The binder covers a stretch of helices and loops on a DUF6966 domain-containing protein from Bacteroidales, a surface where nonpolar side chains lie among charged and polar ones. The binder is an 88-residue helical minibinder. All structures here are computer models, and the binding outcomes are predictions drawn from them, not measurements.

Target sequence: MEKEIRKILLEIIELLEIVGEYNWTTTLKRLYADNVSPQKDWLRKIKSLFGGMGSFTDLVLMRNGIFCIDENNKLDQLRDRLYNRMAQSFVELNNSEKSQ

Starting binder: GKTLEELTQEIRRAYAEILEFLKKLYPEDKARKGARYFLMSYLRGQEEKIRKMALEEMGMSDEDLEELLRLLKKIADAFDEYYRVRAQ

Co-folded model of the target and the binder:
């Protein structure tokens, strides 16, 4: 199982809980705890976070209607790290399968 | 110059302007989702993505798109100033 992706997921979950954003935490916690799905299926579930309008990709953190400026900057950095590491994991898995 | 608190309020007001603009064009749920999408896409430098979504998927007029881009630039400039002051 991919340890770096789990670390990033945990950092995101902790950030969301600090600001009181609970709509996505259930989905992210399920992904974090999943150690039974085949790795490619698990990565596809993570990839689905990065959909179109209304997805995790465009989540904006607010507390009582006030923009959480530093937290949104941190969330965007974490989302970028998650996407890049997930994409790299797909490449690594696909290369391993082709080499066999 | 401006304090971090003043810039925070400027950002809040600028976001509210974007939301109210979109509410004039779309139902509230779509306007709220659109505001988030357009803001995050603009801050990531993805203006062409915004143009395609606004014109092709949401049926926005060219005139309304230019106003949206003006409002997005306004909030992005406030973010830039916030981080510049924060870094001092």

Each trial makes one change to the parent sequence, meaning the best binder so far, and is compared with it.

## Trial 1: F79→I

Q: What's the likely effect of F79→I, in binder helix 4?

A: Likely a gain in binding. The starting binder has no reliably modeled position on the target, whereas this variant settles with I79 against target F67. The smaller, branched side chain may fit there better than a ring. The change is carried forward.

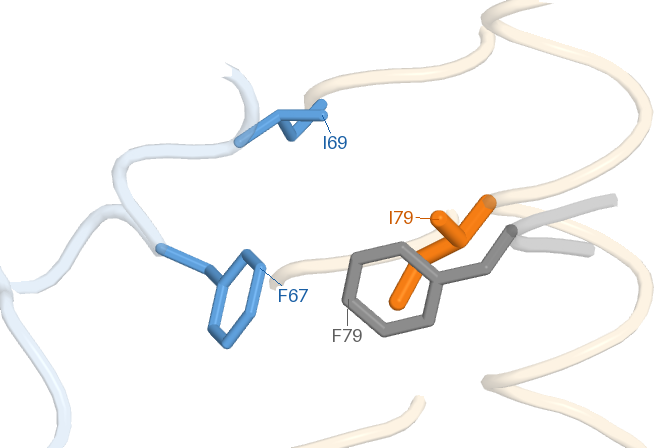
F79→I near target F67 and I69, with the old side chain gray, the new one orange and target residues blue. Throughout, dashed lines are the polar contacts of just the one model drawn; some don't hold up in repeat predictions, and the text doesn't count them.

## Trial 2: M40→S

Q: What is the expected binding outcome of M40→S, in helix 2?

A: Probably greatly diminished binding. M40 lies against target D58, V60 and D76, and with serine the binder's placement becomes uncertain. Serine is presumably too short to fill that space.

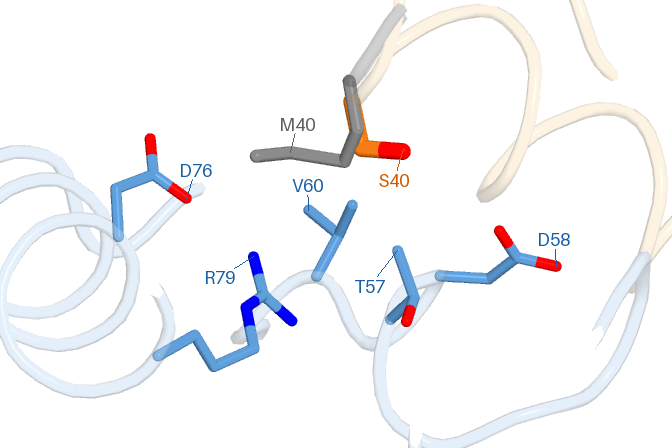
M40→S with target T57, D58, V60, D76 and R79.

## Trial 3: Y82→R

Q: With Y82→R in helix 4, would you call the result a stronger or weaker binder?

A: Much weaker, by prediction. Y82 rests on target I69, while the arginine variant has no dependable docking. A charged, flexible chain may cover this nonpolar residue less well than a ring.

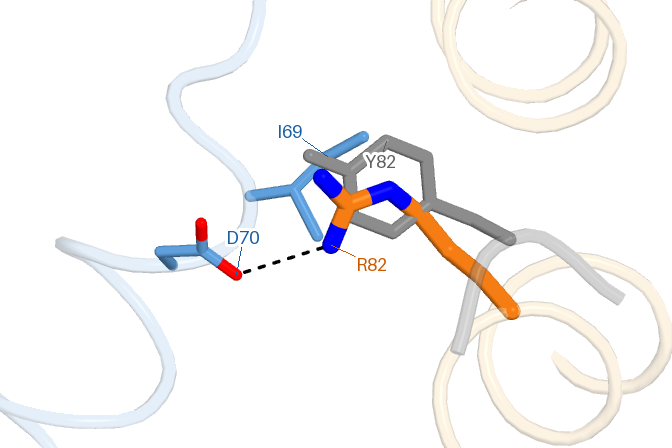
Y82→R beside target I69 and D70.

## Trial 4: R44→K

Q: Suppose R44→K were present in helix 2. Would the binder be better or poorer?

A: It is predicted to be far poorer. R44 forms a salt bridge with target D76 and a hydrogen bond to the backbone of target T57, despite the target's positive R79 nearby. With lysine, no clear binding arrangement emerges, suggesting that charge alone cannot replace arginine's broad, hydrogen-bonding tip.

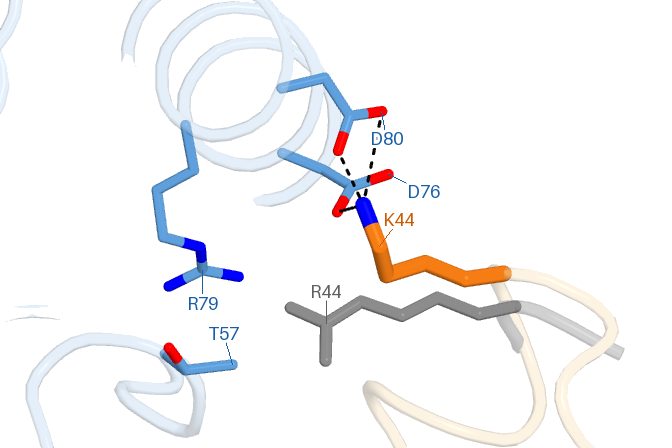
R44→K among target T57, D76, R79 and D80.

## Trial 5: M53→G

Q: Does the M53→G variant, altered in binder helix 3, retain, exceed or fall short of the parent sequence's binding?

A: Its predicted binding falls far short. Binder M53 touches the target's own M53, and the glycine variant cannot be placed with confidence. Glycine removes a nonpolar side chain and may also loosen the helix.

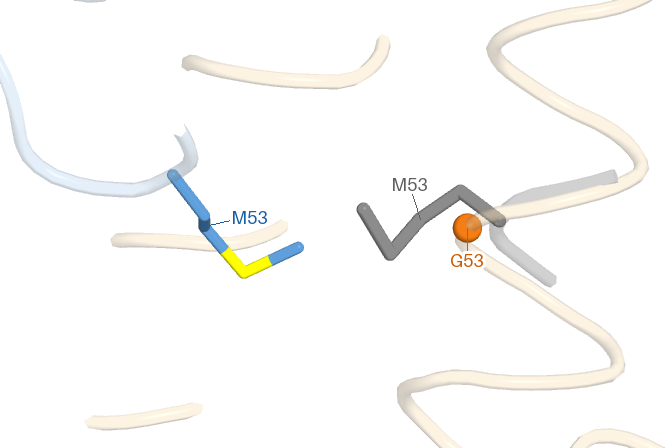
Binder M53→G opposite target M53.

## Trial 6: R36→A

Q: What's the likely effect of R36→A, in helix 2?

A: Likely a large gain in binding. R36 presses against target D58 and V60 without forming a salt bridge, and alanine keeps just the V60 contact. A small nonpolar group may suit that valine better than a long, charged one. The change joins F79→I in the parent sequence.

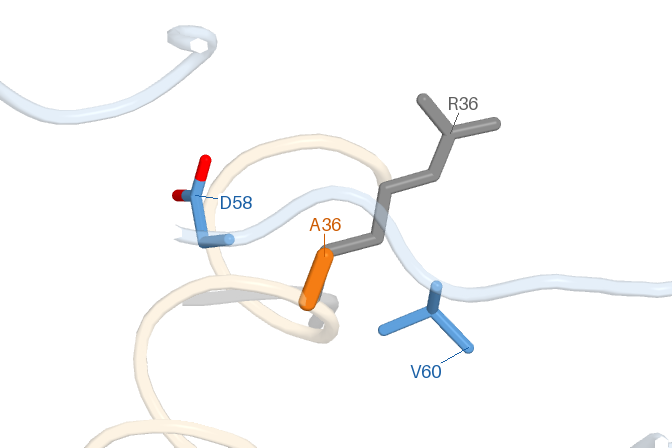
R36→A beside target D58 and V60.

## Trial 7: R44→K

Q: What is the expected outcome of R44→K now that the binder carries A36?

A: Probably sharply diminished binding. Lysine forms salt bridges with target D76 and D80 but loses arginine's packing and backbone hydrogen bond with target T57. Binder M40 also leaves target D76, while binder A36 meets target D58. The added charge pairing apparently cannot offset the losses.

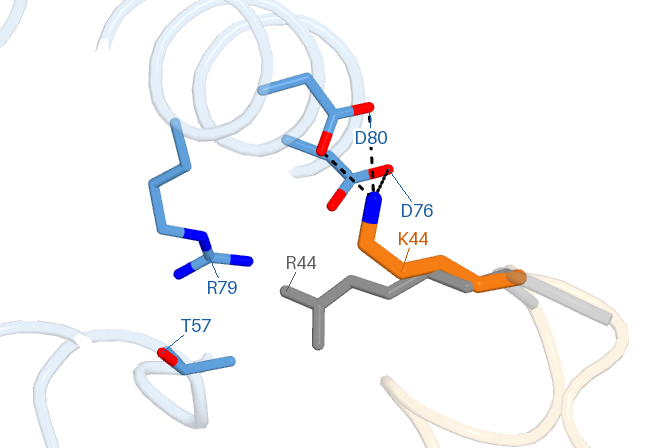
R44→K with target T57, D76, R79 and D80.

## Trial 8: K33→F

Q: Would K33→F, in helix 2, make a stronger or weaker binder?

A: A much weaker one, as modeled. K33 lies along the target loop at M53 and G54, and phenylalanine leaves the docking unresolved. A rigid ring may be unable to follow the loop as lysine does.

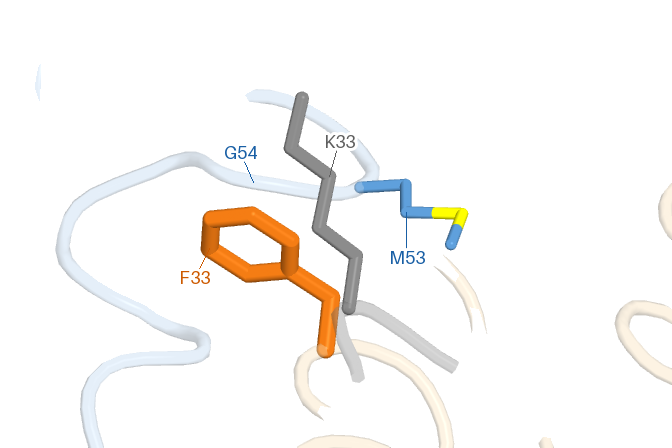
K33→F near target M53 and G54.

## Trial 9: I79→S

Q: Suppose I79→S were present in helix 4. How would the binder fare?

A: It is expected to bind far more poorly. I79 touches target F67, whereas the serine variant finds no convincing position. Together with the first trial, this suggests a preference for a medium-sized nonpolar side chain.

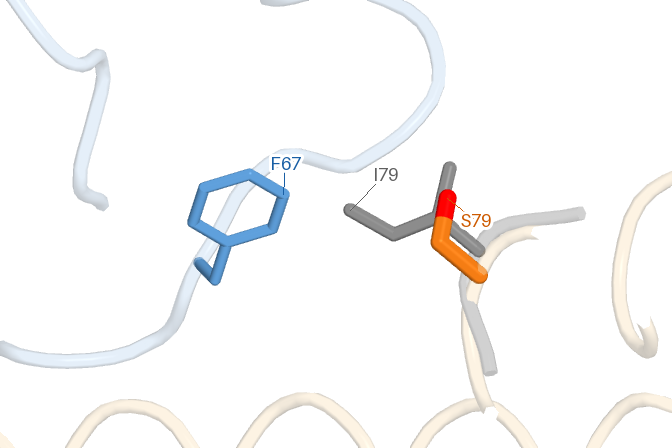
I79→S beside target F67.

## Trial 10: M40→R

Q: Does M40→R, in helix 2, retain, exceed or fall short of the parent sequence's binding?

A: It falls far short in the prediction. Methionine's packing against target D58, V60 and D76 gives way to salt bridges with target D76 and D80 and a hydrogen bond to the target's T57 backbone, close to its positive R79. Binder R44 loses its bonds to T57 and D76 and pairs with D80 instead. The arginines seem to compete for one site while leaving V60 less covered.

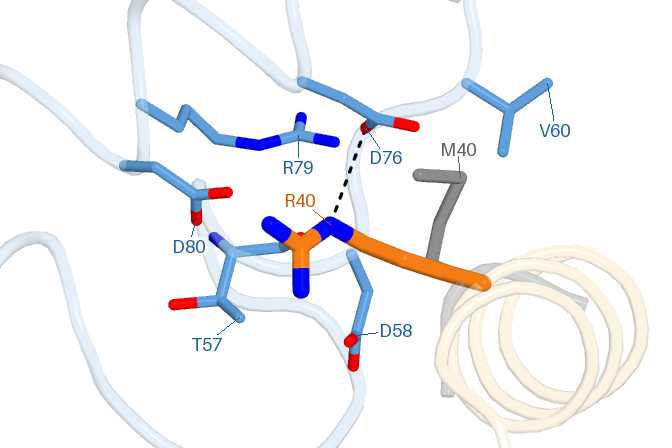
M40→R among target T57, D58, V60, D76, R79 and D80.

## Trial 11: Y83→K

Q: What's the likely effect of Y83→K, in helix 4?

A: Likely a loss in binding. Y83 sits against target I69 and N73, with hydrogen bonds to target D70 and the I69 backbone. Lysine keeps only the packing with I69, and binder T8 loses touch with that residue. Tyrosine's ring and hydroxyl probably both contribute.

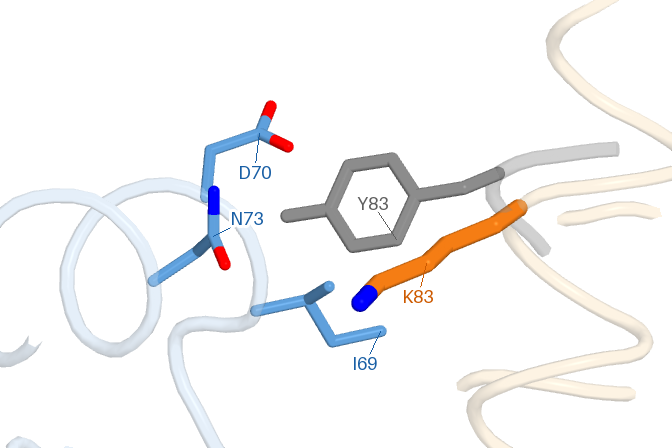
Y83→K with target I69, D70 and N73.

## Trial 12: Y37→K

Q: What is the expected binding outcome of Y37→K, in helix 2?

A: Probably greatly diminished binding. Y37 spans target M53 and D58. Lysine gains a salt bridge with D58 but no longer touches the methionine, so the ring's broad coverage appears to matter more than the charge pair.

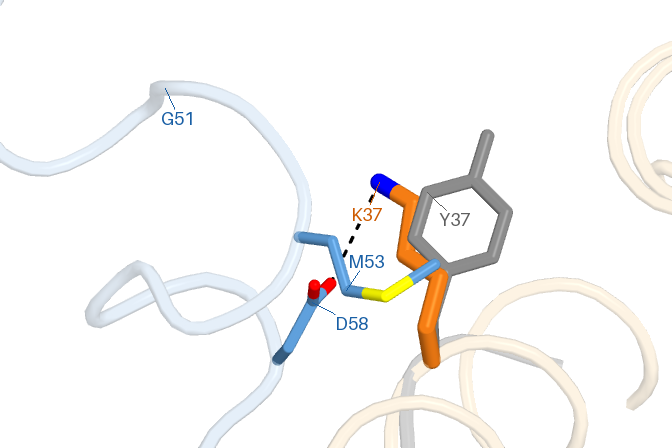
Y37→K near target G51, M53 and D58.

## Trial 13: A36→K

Q: If A36→K were made in helix 2, would you call the result stronger or weaker?

A: Much weaker in predicted binding. Alanine touches target V60, and lysine also reaches target D58 but, like the earlier arginine, forms no salt bridge. Long, positive side chains may crowd this spot or shed water without compensation.

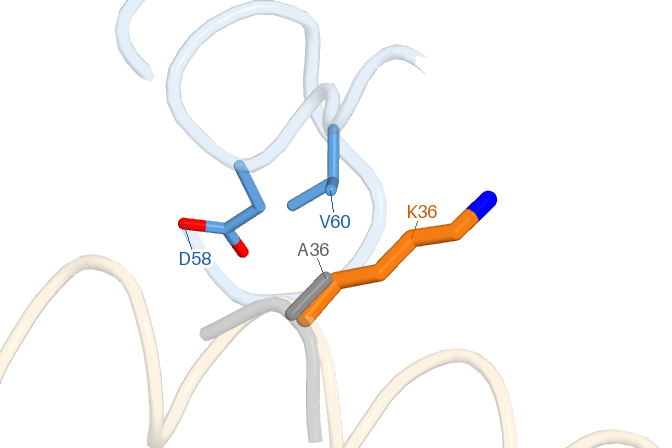
A36→K beside target D58 and V60.

## Trial 14: R12→T

Q: Suppose R12→T were present in helix 1. Would the binder be better or poorer?

A: It is predicted to be far better. Threonine keeps arginine's contact with target I66 and adds a hydrogen bond to the backbone of target F67. Binder Y15 now meets target V60 and F67, and binder Y82 hydrogen-bonds to target D70, although binder I79 parts from F67. The shorter side chain may let helix 1 sit closer to the loop. The change enters the parent sequence.

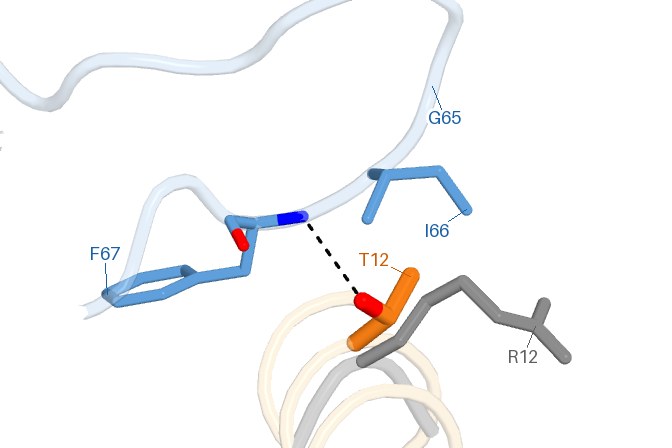
R12→T along target G65, I66 and F67.

## Trial 15: Y82→W

Q: Does Y82→W, in helix 4, retain, exceed or fall short of the parent sequence's binding?

A: It is predicted to roughly retain it. Tryptophan still covers target I69 and D70, without tyrosine's hydrogen bond to D70. Binder I79 regains target F67, while binder Y83 loses its bond to the I69 backbone. Either ring seems adequate, and the parent sequence keeps Y82.

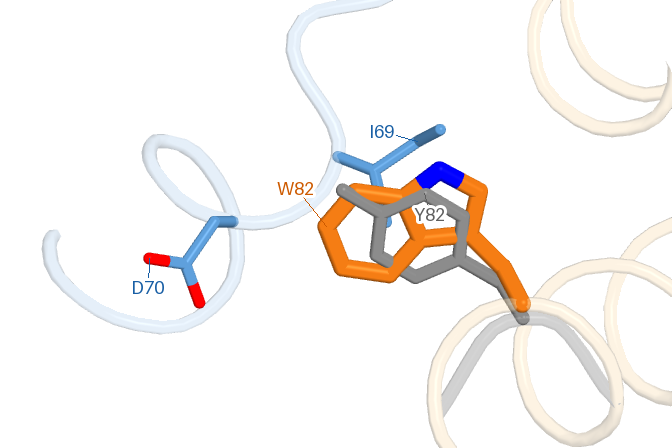
Y82→W beside target I69 and D70.

## Trial 16: Y15→R

Q: What's the likely effect of Y15→R, in helix 1?

A: Likely a large loss in binding. Y15 nestles among target V60, M62 and F67, and the arginine variant yields no trustworthy complex. This nonpolar cluster is probably a poor home for a charge.

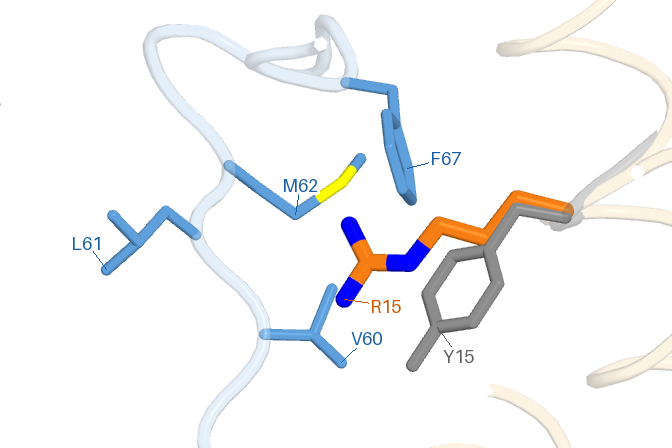
Y15→R laid onto the parent sequence's pose, with target V60, L61, M62 and F67.

## What this target wants

The best design of the series carries R12→T, R36→A and F79→I. Its modeled interface is confident, and it is predicted to bind far better than the starting binder.

Final binder: GKTLEELTQEITRAYAEILEFLKKLYPEDKARKGAAYFLMSYLRGQEEKIRKMALEEMGMSDEDLEELLRLLKKIADAIDEYYRVRAQ

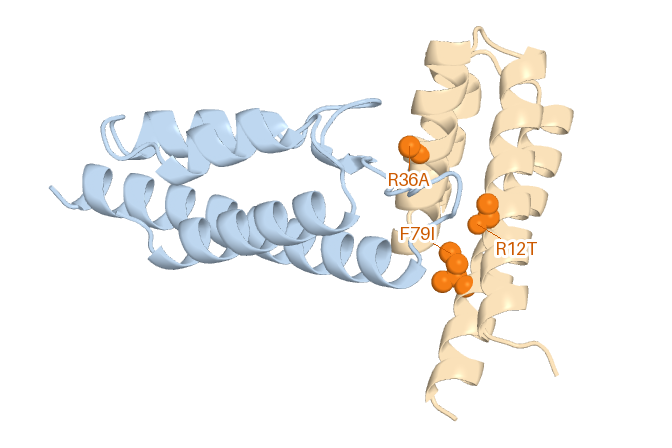
The whole final complex, with the target pale blue, the binder pale orange and side chains that differ from the start as orange spheres.

The predictions favor aromatic and nonpolar cover for the target's hydrophobic residues. Binder Y15, I11 and L39 surround target F67, and binder M40 joins Y15 on target V60. Binder Y37, M53, M58 and the flexible K33 gather around target M53. At target I69 and D70, the models favor tyrosine at binder position 83 and either tyrosine or tryptophan at 82.

Elsewhere on the binder, compact side chains do best: alanine at 36, threonine at 12, where it bonds to the target backbone, and isoleucine at 79, although the final contacts do not explain that last preference. The salt bridges come from binder R44 to target D76 and binder R86 to target D70, with arginine favored over lysine at 44.

The predictions argue against stripping down binder M40, M53 or I79, or putting phenylalanine at 33. They also disfavor positive side chains at 15, 36, 37, 40, 82 and 83. Even beside the target's aspartates, a new salt bridge does not appear to repay the packing it displaces.